The target is a glycosyl hydrolase from the PVC group of bacteria, or possibly one domain of it.

Target sequence: MKKLLLTIFIVLAPALCAEGRDWVTLYNGKDLTGWQTTGNWLPQKDGSLLIKPRKGEKGWQRYSAYLWSKKKYKDFVLHVEYKYPPKGNSGVHFRVGDLKNPVNTGIEAQVLDSYGKKKMGHHDHGGIIRTVGASKNMSKKAGEWNTMILTCKGHHLKVQLNGEQIVDIHLDKTPMKDRPLEGHIGLQDHGEPNNLHFRNIKIKEL

Starting design, a 70-residue minibinder: MTLEELQAMTEAEFQALMDVIHDKLKPAFRAQLKAEGKDPDNQTGDDKDEFKVLFNDVQVFYNKLWEAGQ

A model of the two together, with the target as the first chain:
């Protein structure tokens, strides 16, 4: 009886482990291999990545300063961890077709210190810009790590923030309906004084 | 500024021009919001998007002209 149950468990476990082997590390913890940017993105000794805009570098409009993946992605699960300062602002960009026109050729999931905010619009943490706000404010305090998981399959977009699903939409029913189904991944440089740390940036293509 | 002057810019000079244009357009947009009876310090998401799209379109237009001279 016990030996048979153990045998069944072992057979099922290999199948589950095989599915987990599809994750690919996007940030290697050491340098910017696989990325392109003009921004001040600084690998840290602890394996995190710091965006520290240089003096005078202000605003979101400096697209070449974002951290852009060299590879394009179609269907995926993206895992990103980040830590913002008080009032810190950034964004997770995905399916970006033209790196010089991300506003009109890509999609943005908002990163913003929204801790304690009662009503969540599409420019608040976890919102999809120009589309929908997070259903629930799952923001951590400034200085604490947040985990965002984006799942894109065709037009189906799901977002989890800190263990809770906060977005579940079909992009073809939104203003994002004509965005590319394949494109770059990006992390936003929002300019001074937005110094954020990122870590554990990994992707599973579906 | 002439098209020749624009097209002769380095990438750093072009970005500085875009930053100057941004800094001029943002106060004008904020004044328009105030004229509409809105609070420029408490913008809706739609108002934020309107400015973002406006400036992005300006930037794309100028970038196309600048790249043609590179």
């Amino acid at each position: 009886m016990k030996k048979l149950l153990l045998t069944i468990f072992i057979v099922l476990a290999p199948a589950l482990c095989a599915e987990g082997r599809d994750w690919v590390t996007l940030y290697n913890g050491k340098d910017l291999t696989g990325w392109q940017t003009t921004g001040n993105w600084l690998p840290q000794k602890d394996g995190s990545l710091l965006i520290k805009p240089r003096k005078g570098e202000k605003g979101w409009q400096r697209y070449s300063a974002y951290l852009w993946s060299k590879k394009k992605y179609k269907d995926f699960v993206l895992h990103v961890e980040y830590k913002y300062p008080p009032k810190g602002n950034s964004g997770v960009h995905f399916r970006v077709g033209d790196l010089k026109n991300p506003v009109n050729t890509g999609i943005e999931a908002q990163v913003l210190d929204s801790y304690g905010k009662k009503k969540m619009g599409h420019h608040d943490h976890g919102g999809i810009i120009r589309t929908v706000g997070a259903s629930k404010n799952m923001s951590k305090k400034a200085g604490e790590w947040n985990t965002m998981i984006l799942t894109c399959k065709g037009h189906h977009l799901k977002v989890q923030l800190n263990g809770e699903q906060i977005v579940d939409i079909h992009l073809d029913k939104t203003p994002m309906k004509d965005r590319p189904l394949e494109g770059h991944i990006g992390l936003q440089d929002h300019g001074e004084p937005n110094n954020l740390h990122f870590r554990n940036i990994k992707i599973k293509e579906l | 500024m002439t098209l020749e002057e624009l097209q002769a810019m380095t990438e750093a000079e072009f970005q500085a021009l875009m930053d100057v244009i941004h800094d001029k357009l943002k106060p004008a947009f904020r004044a328009q919001l105030k004229a509409e009876g809105k609070d420029p310090d408490n913008q809706t998401g739609d108002d934020k998007d309107e400015f973002k799209v406006l400036f992005n379109d300006v930037q794309v237009f100028y970038n196309k002209l600048w790249e043609a001279g590179q």

The site consists mostly of target loops, which carry Trp60, Gln61, Arg62, Lys100, Asn101, His122, His123, Ile129 and Arg130. Helices contribute Tyr63, Val103 and Asn104, and a strand supplies Glu108. All structures and binding effects here come from computation, not measurement. Each variant is a mutation of the template, the best binder so far.

## Binder position 46

Problem: Does asparagine in place of Asp46 make a stronger binder than the template?

Solution: No, it is predicted to be weaker. Asp46, in the binder's third helix, only grazes target His122, and the variant cannot be placed reliably. So faint a contact does not explain the loss.

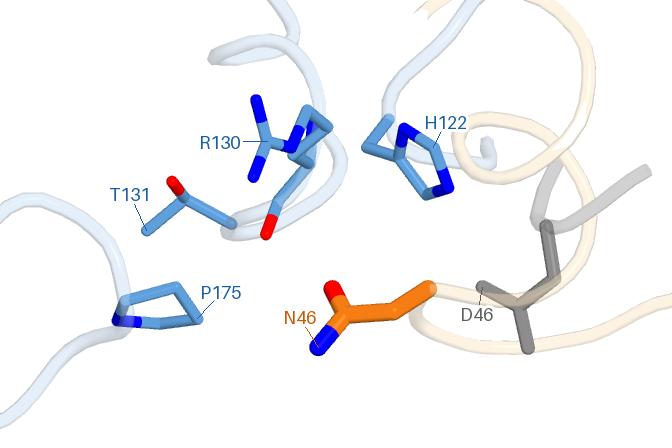
Asparagine in place of Asp46 near target His122 and Arg130, with the old side chain gray, the new one orange and target residues blue. Each close-up shows one of several predicted models, with close polar atoms joined by dashes; the description keeps to bonds found in a majority of the models.

## Binder position 55

Problem: Would methionine in place of Phe55 hurt binding?

Solution: No, it is predicted to help. Both third-helix side chains rest against target Trp60 and Gln61. Binder Gln15, Lys52 and Val53 gain contacts with target Arg62, Ile129 and Arg130, respectively, while binder Asp49 loses its packing against target His123. Flexible methionine may let the helix settle more closely than a rigid ring does. This variant becomes the template.

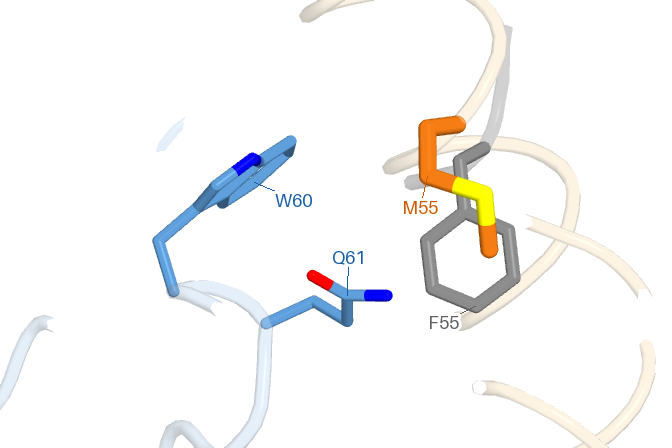
Methionine in place of Phe55, beside target Trp60 and Gln61.

## Binder position 53

Problem: What is the expected affinity change with serine in place of Val53?

Solution: A large predicted decrease. Val53, in the third helix, lies against target Arg130, and the variant has no dependable pose. Small, polar serine probably cannot replace valine's nonpolar bulk.

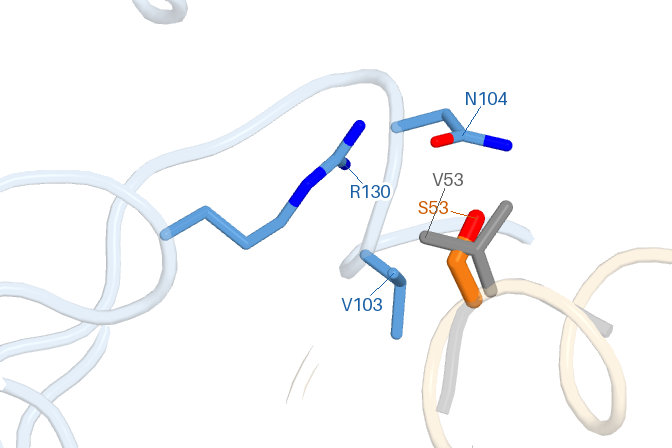
Serine in place of Val53, overlaid on the template's pose near target Val103, Asn104 and Arg130.

## Binder position 53 again

Problem: Would you expect alanine in place of Val53 to destabilise the complex?

Solution: Yes, severely, according to the prediction. The pose is again uncertain. Alanine is nonpolar and suits helices, so lost bulk is the likelier explanation for both substitutions.

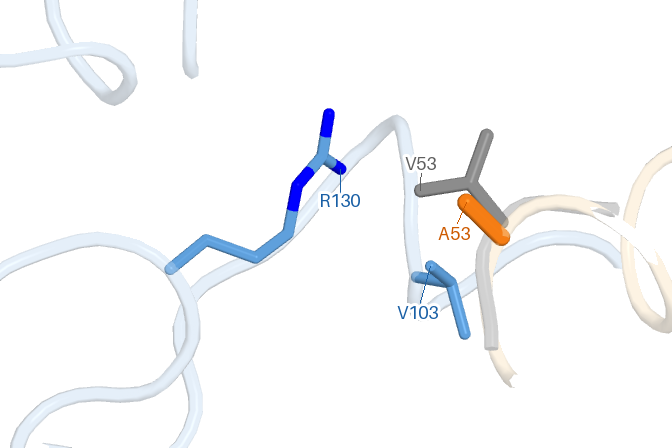
Alanine in place of Val53, overlaid on the template's pose near target Val103 and Arg130.

## Binder position 49

Problem: Identify the impact of asparagine in place of Asp49 on binding strength.

Solution: Predicted strength falls sharply. From the third helix, Asp49 hydrogen-bonds to target His122 and His123 and lies against Arg130. The variant has no reliable pose. Asparagine keeps the size but drops the negative charge, which probably suits these histidines and the positive arginine.

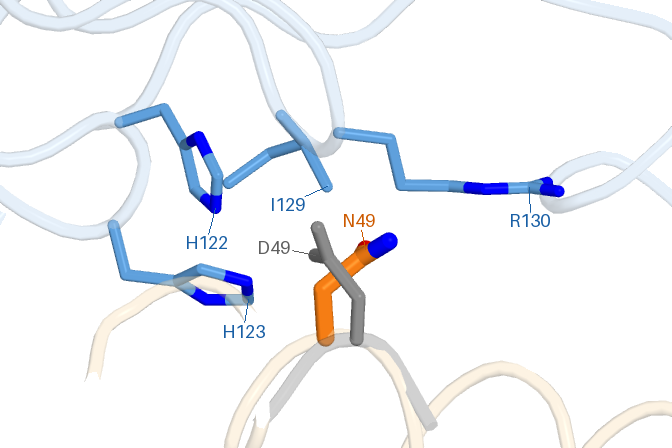
Asparagine in place of Asp49, overlaid on the template's pose near target His122, His123 and Arg130.

## Binder position 59

Problem: Is the variant with histidine in place of Gln59 a stronger binder?

Solution: No, it is modelled as weaker. Gln59, in the third helix, fits against target Gln61 and Tyr63, whereas the variant's placement is uncertain. A stiff ring may fit here less well than a flexible amide.

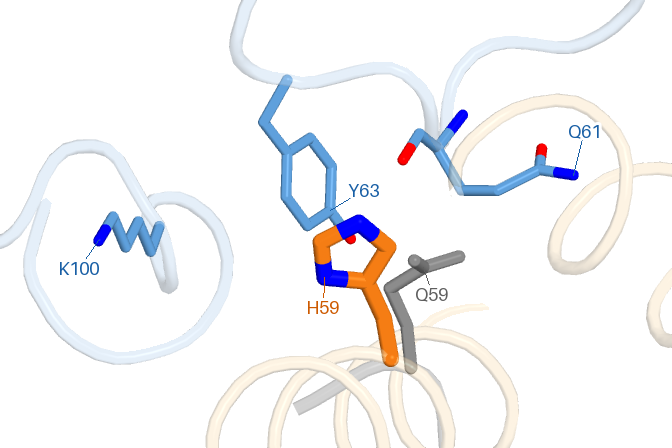
Histidine in place of Gln59, near target Gln61 and Tyr63.

## Binder position 59 again

Problem: Would glutamate in place of Gln59 hurt binding?

Solution: Yes, it is predicted to hurt badly, and no trustworthy pose emerges. Glutamate has glutamine's shape but is charged and cannot donate a hydrogen bond. Together with the histidine result, this suggests a preference for the neutral amide beside target Gln61.

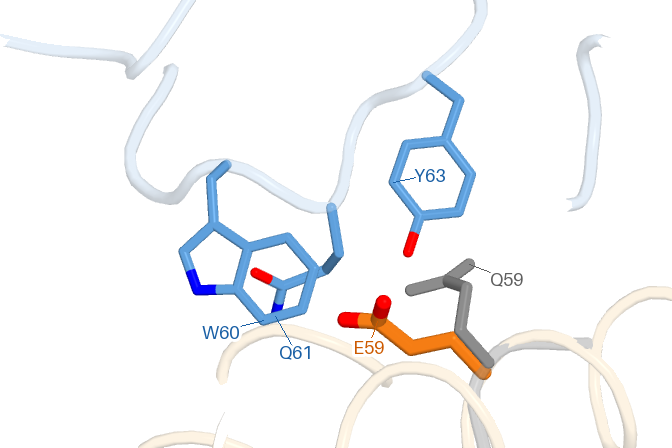
Glutamate in place of Gln59, overlaid on the template's pose near target Trp60, Gln61 and Tyr63.

## Binder position 49 again

Problem: What affinity change is expected with glutamate in place of Asp49?

Solution: A steep computed decrease, with the pose left in doubt. The charge survives, but the longer side chain may overshoot target His122 and His123. This position seems to need both aspartate's charge and its short reach.

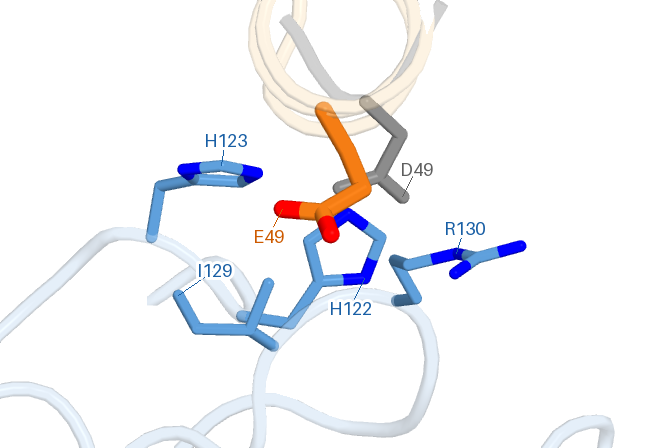
Glutamate in place of Asp49, overlaid on the template's pose near target His122, His123 and Arg130.

## Binder position 48

Problem: Would you expect tyrosine in place of Lys48 to destabilise the complex?

Solution: Yes, the modelled complex is less stable. Either third-helix residue touches target His123. Binder Met55 (through its backbone) and Gln59 gain hydrogen bonds to target Gln61, but binder Lys52 loses contact with target Val103 and Ile129. That lost packing may outweigh the new bonds.

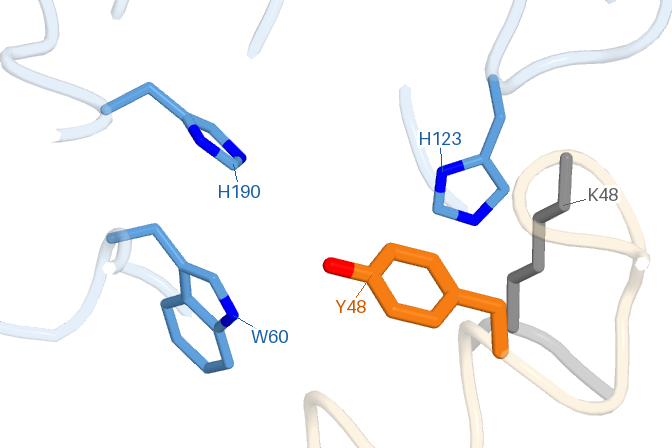
Tyrosine in place of Lys48, near target Trp60, His123 and His190.

## Binder position 22

Problem: Identify the impact of tyrosine in place of His22.

Solution: Predicted binding strength increases. His22, in the second helix, touches target Gln61, and tyrosine reaches Gly59 as well. Binder Phe51 now meets target Trp60, although binder Val53 loses its contact with target Arg130. The larger ring plausibly covers this loop more fully. The mutation joins Met55 in the template.

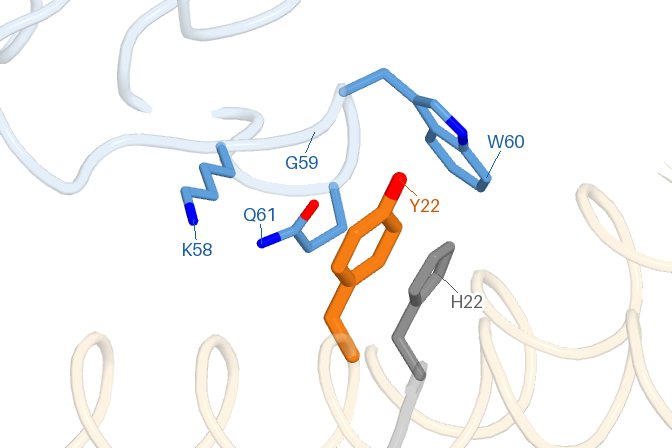
Tyrosine in place of His22, beside target Gly59, Trp60 and Gln61.

## Binder position 51

Problem: Does glycine in place of Phe51 give a stronger binder?

Solution: No, a much weaker one is predicted. Phe51 leans on target Trp60, and without it the binder has no convincing pose. Glycine removes that aromatic surface and may also loosen the third helix.

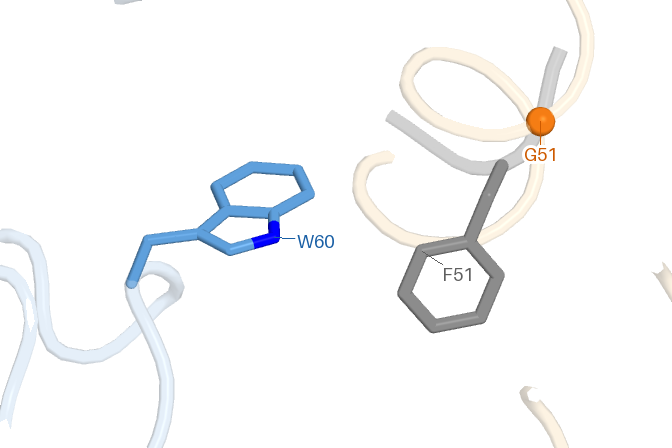
Glycine in place of Phe51, near target Trp60.

## Binder position 56

Problem: Would leucine in place of Asn56 hurt binding?

Solution: Yes, it is predicted to do serious harm. Asn56, in the third helix, hydrogen-bonds to target Tyr63 and Asn101 and rests on Val103. The variant's pose is unreliable. Leucine is similar in size but cannot make those bonds, probably leaving the polar partners unsatisfied.

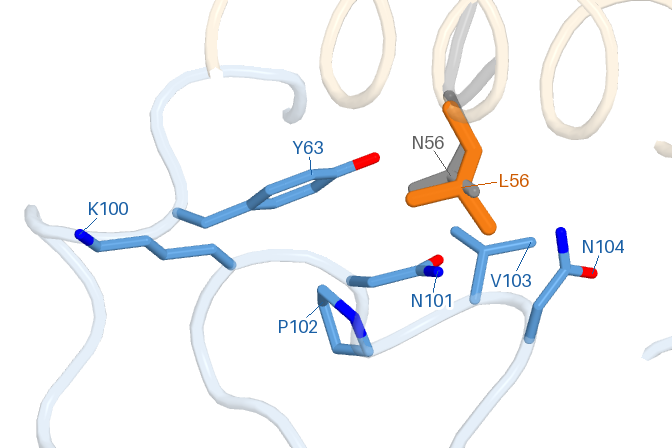
Leucine in place of Asn56, overlaid on the template's pose near target Tyr63, Asn101 and Val103.

## Binder position 63

Problem: What is the expected affinity change with arginine in place of Asn63?

Solution: A large predicted increase. Asn63, late in the third helix, just brushes target Lys100, while arginine lies against it despite their like charges. Binder Tyr22 gains contact with target Trp60, binder Val53 returns to target Arg130, and binder Gln59 hydrogen-bonds to the backbone of target Gln61. Binder Gln15, Gln59 and Glu67 lose packing against target Arg62, Tyr63 and Lys100, respectively. Better overall seating may outweigh the repulsion. Arg63 is carried forward.

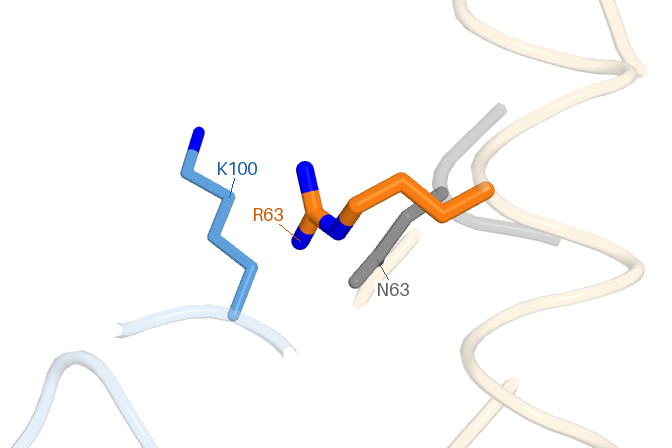
Arginine in place of Asn63, beside target Lys100.

## Binder position 48 again

Problem: Would you expect threonine in place of Lys48 to destabilise the complex?

Solution: Yes, lower stability is predicted. Threonine still touches target His123, and binder Glu67 gains a salt bridge to target Lys100, so the contacts do not explain the decline. Both threonine and tyrosine lack lysine's charge and flexibility, either of which may matter.

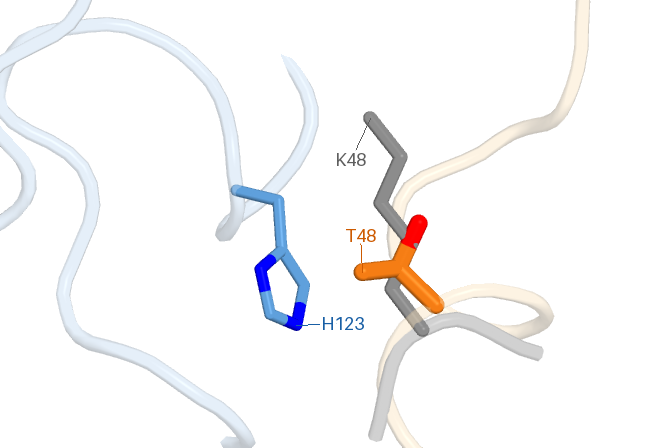
Threonine in place of Lys48, beside target His123.

## Binder position 19

Problem: Identify the impact of asparagine in place of Asp19.

Solution: Predicted binding strength is essentially unaffected. Both second-helix residues hydrogen-bond to target Gln61 and lie against Arg62, so the charge appears dispensable. The template keeps Asp19.

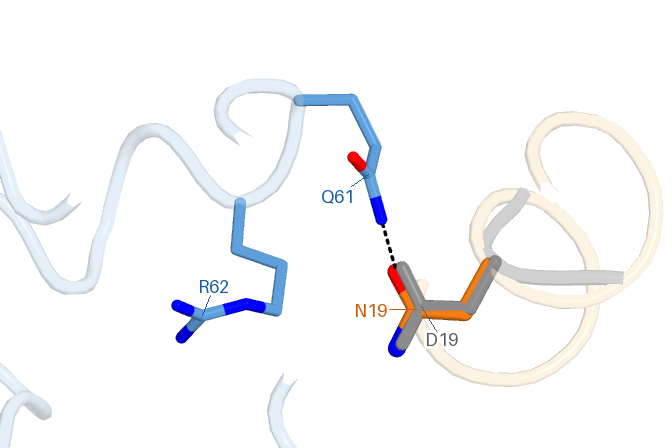
Asparagine in place of Asp19, beside target Gln61 and Arg62.

## Binder position 55 again

Problem: Does phenylalanine in place of Met55 make a stronger binder than the template?

Solution: No, it is computed to be far weaker. The ring still meets target Trp60 and Gln61, and binder Glu67 gains a salt bridge to target Lys100. However, binder Lys52 and Gln59 lose packing against target Ile129 and Gln61, respectively. As before, methionine seems to let its neighbours fit better.

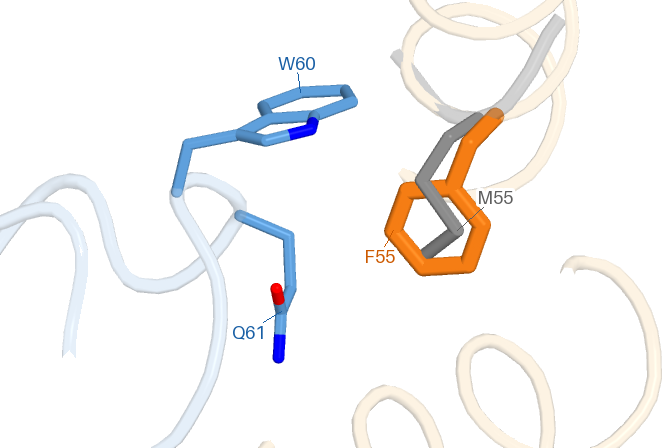
Phenylalanine in place of Met55, beside target Trp60 and Gln61.

## Binder position 19 again

Problem: Would threonine in place of Asp19 hurt binding?

Solution: Yes, it is predicted to hurt. Threonine keeps the hydrogen bond to target Gln61 but loses contact with Arg62, even as binder Glu67 gains a salt bridge to target Lys100. Since asparagine is tolerated, shape and reach probably matter more than charge.

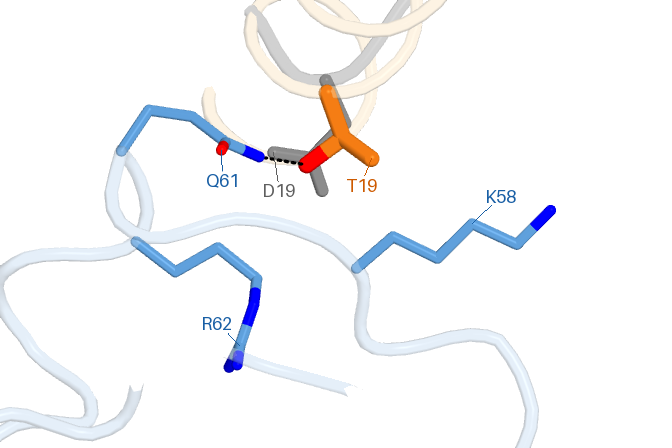
Threonine in place of Asp19, near target Gln61 and Arg62.

## What the target wants

The best design carries Tyr22, Met55 and Arg63. It has a confidently modelled interface and is predicted to bind far better than the starting design.

Final sequence: MTLEELQAMTEAEFQALMDVIYDKLKPAFRAQLKAEGKDPDNQTGDDKDEFKVLMNDVQVFYRKLWEAGQ

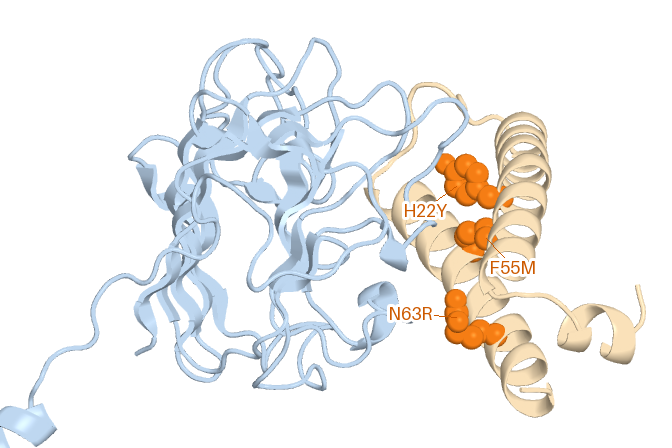
The final complex, with the target pale blue, the binder pale orange and the side chains that differ from the start as orange spheres.

The predictions favor covering the target's Gly59 to Arg62 loop with binder Tyr22, aromatic Phe51 and flexible Met55, alongside a neutral amide at 59 and aspartate or asparagine at 19. Along the third helix, they favor lysine at 48 and short, acidic Asp49 by the target's histidines, valine's bulk at 53, hydrogen-bonding Asn56, and long Arg63 against target Lys100. Binder Lys52 pairs with target Glu108, and binder Asp57 hydrogen-bonds to target Asn104, though neither is tested by mutation.

The predictions argue against shrinking binder positions 51 or 53, changing the length or charge of Asp49, neutralising Asp46, and placing phenylalanine at 55, leucine at 56, histidine or glutamate at 59, tyrosine or threonine at 48, or threonine at 19. They favor the fit of the whole interface over any single added bond, since the salt bridge from binder Glu67 to target Lys100 appears in several variants computed to be weaker.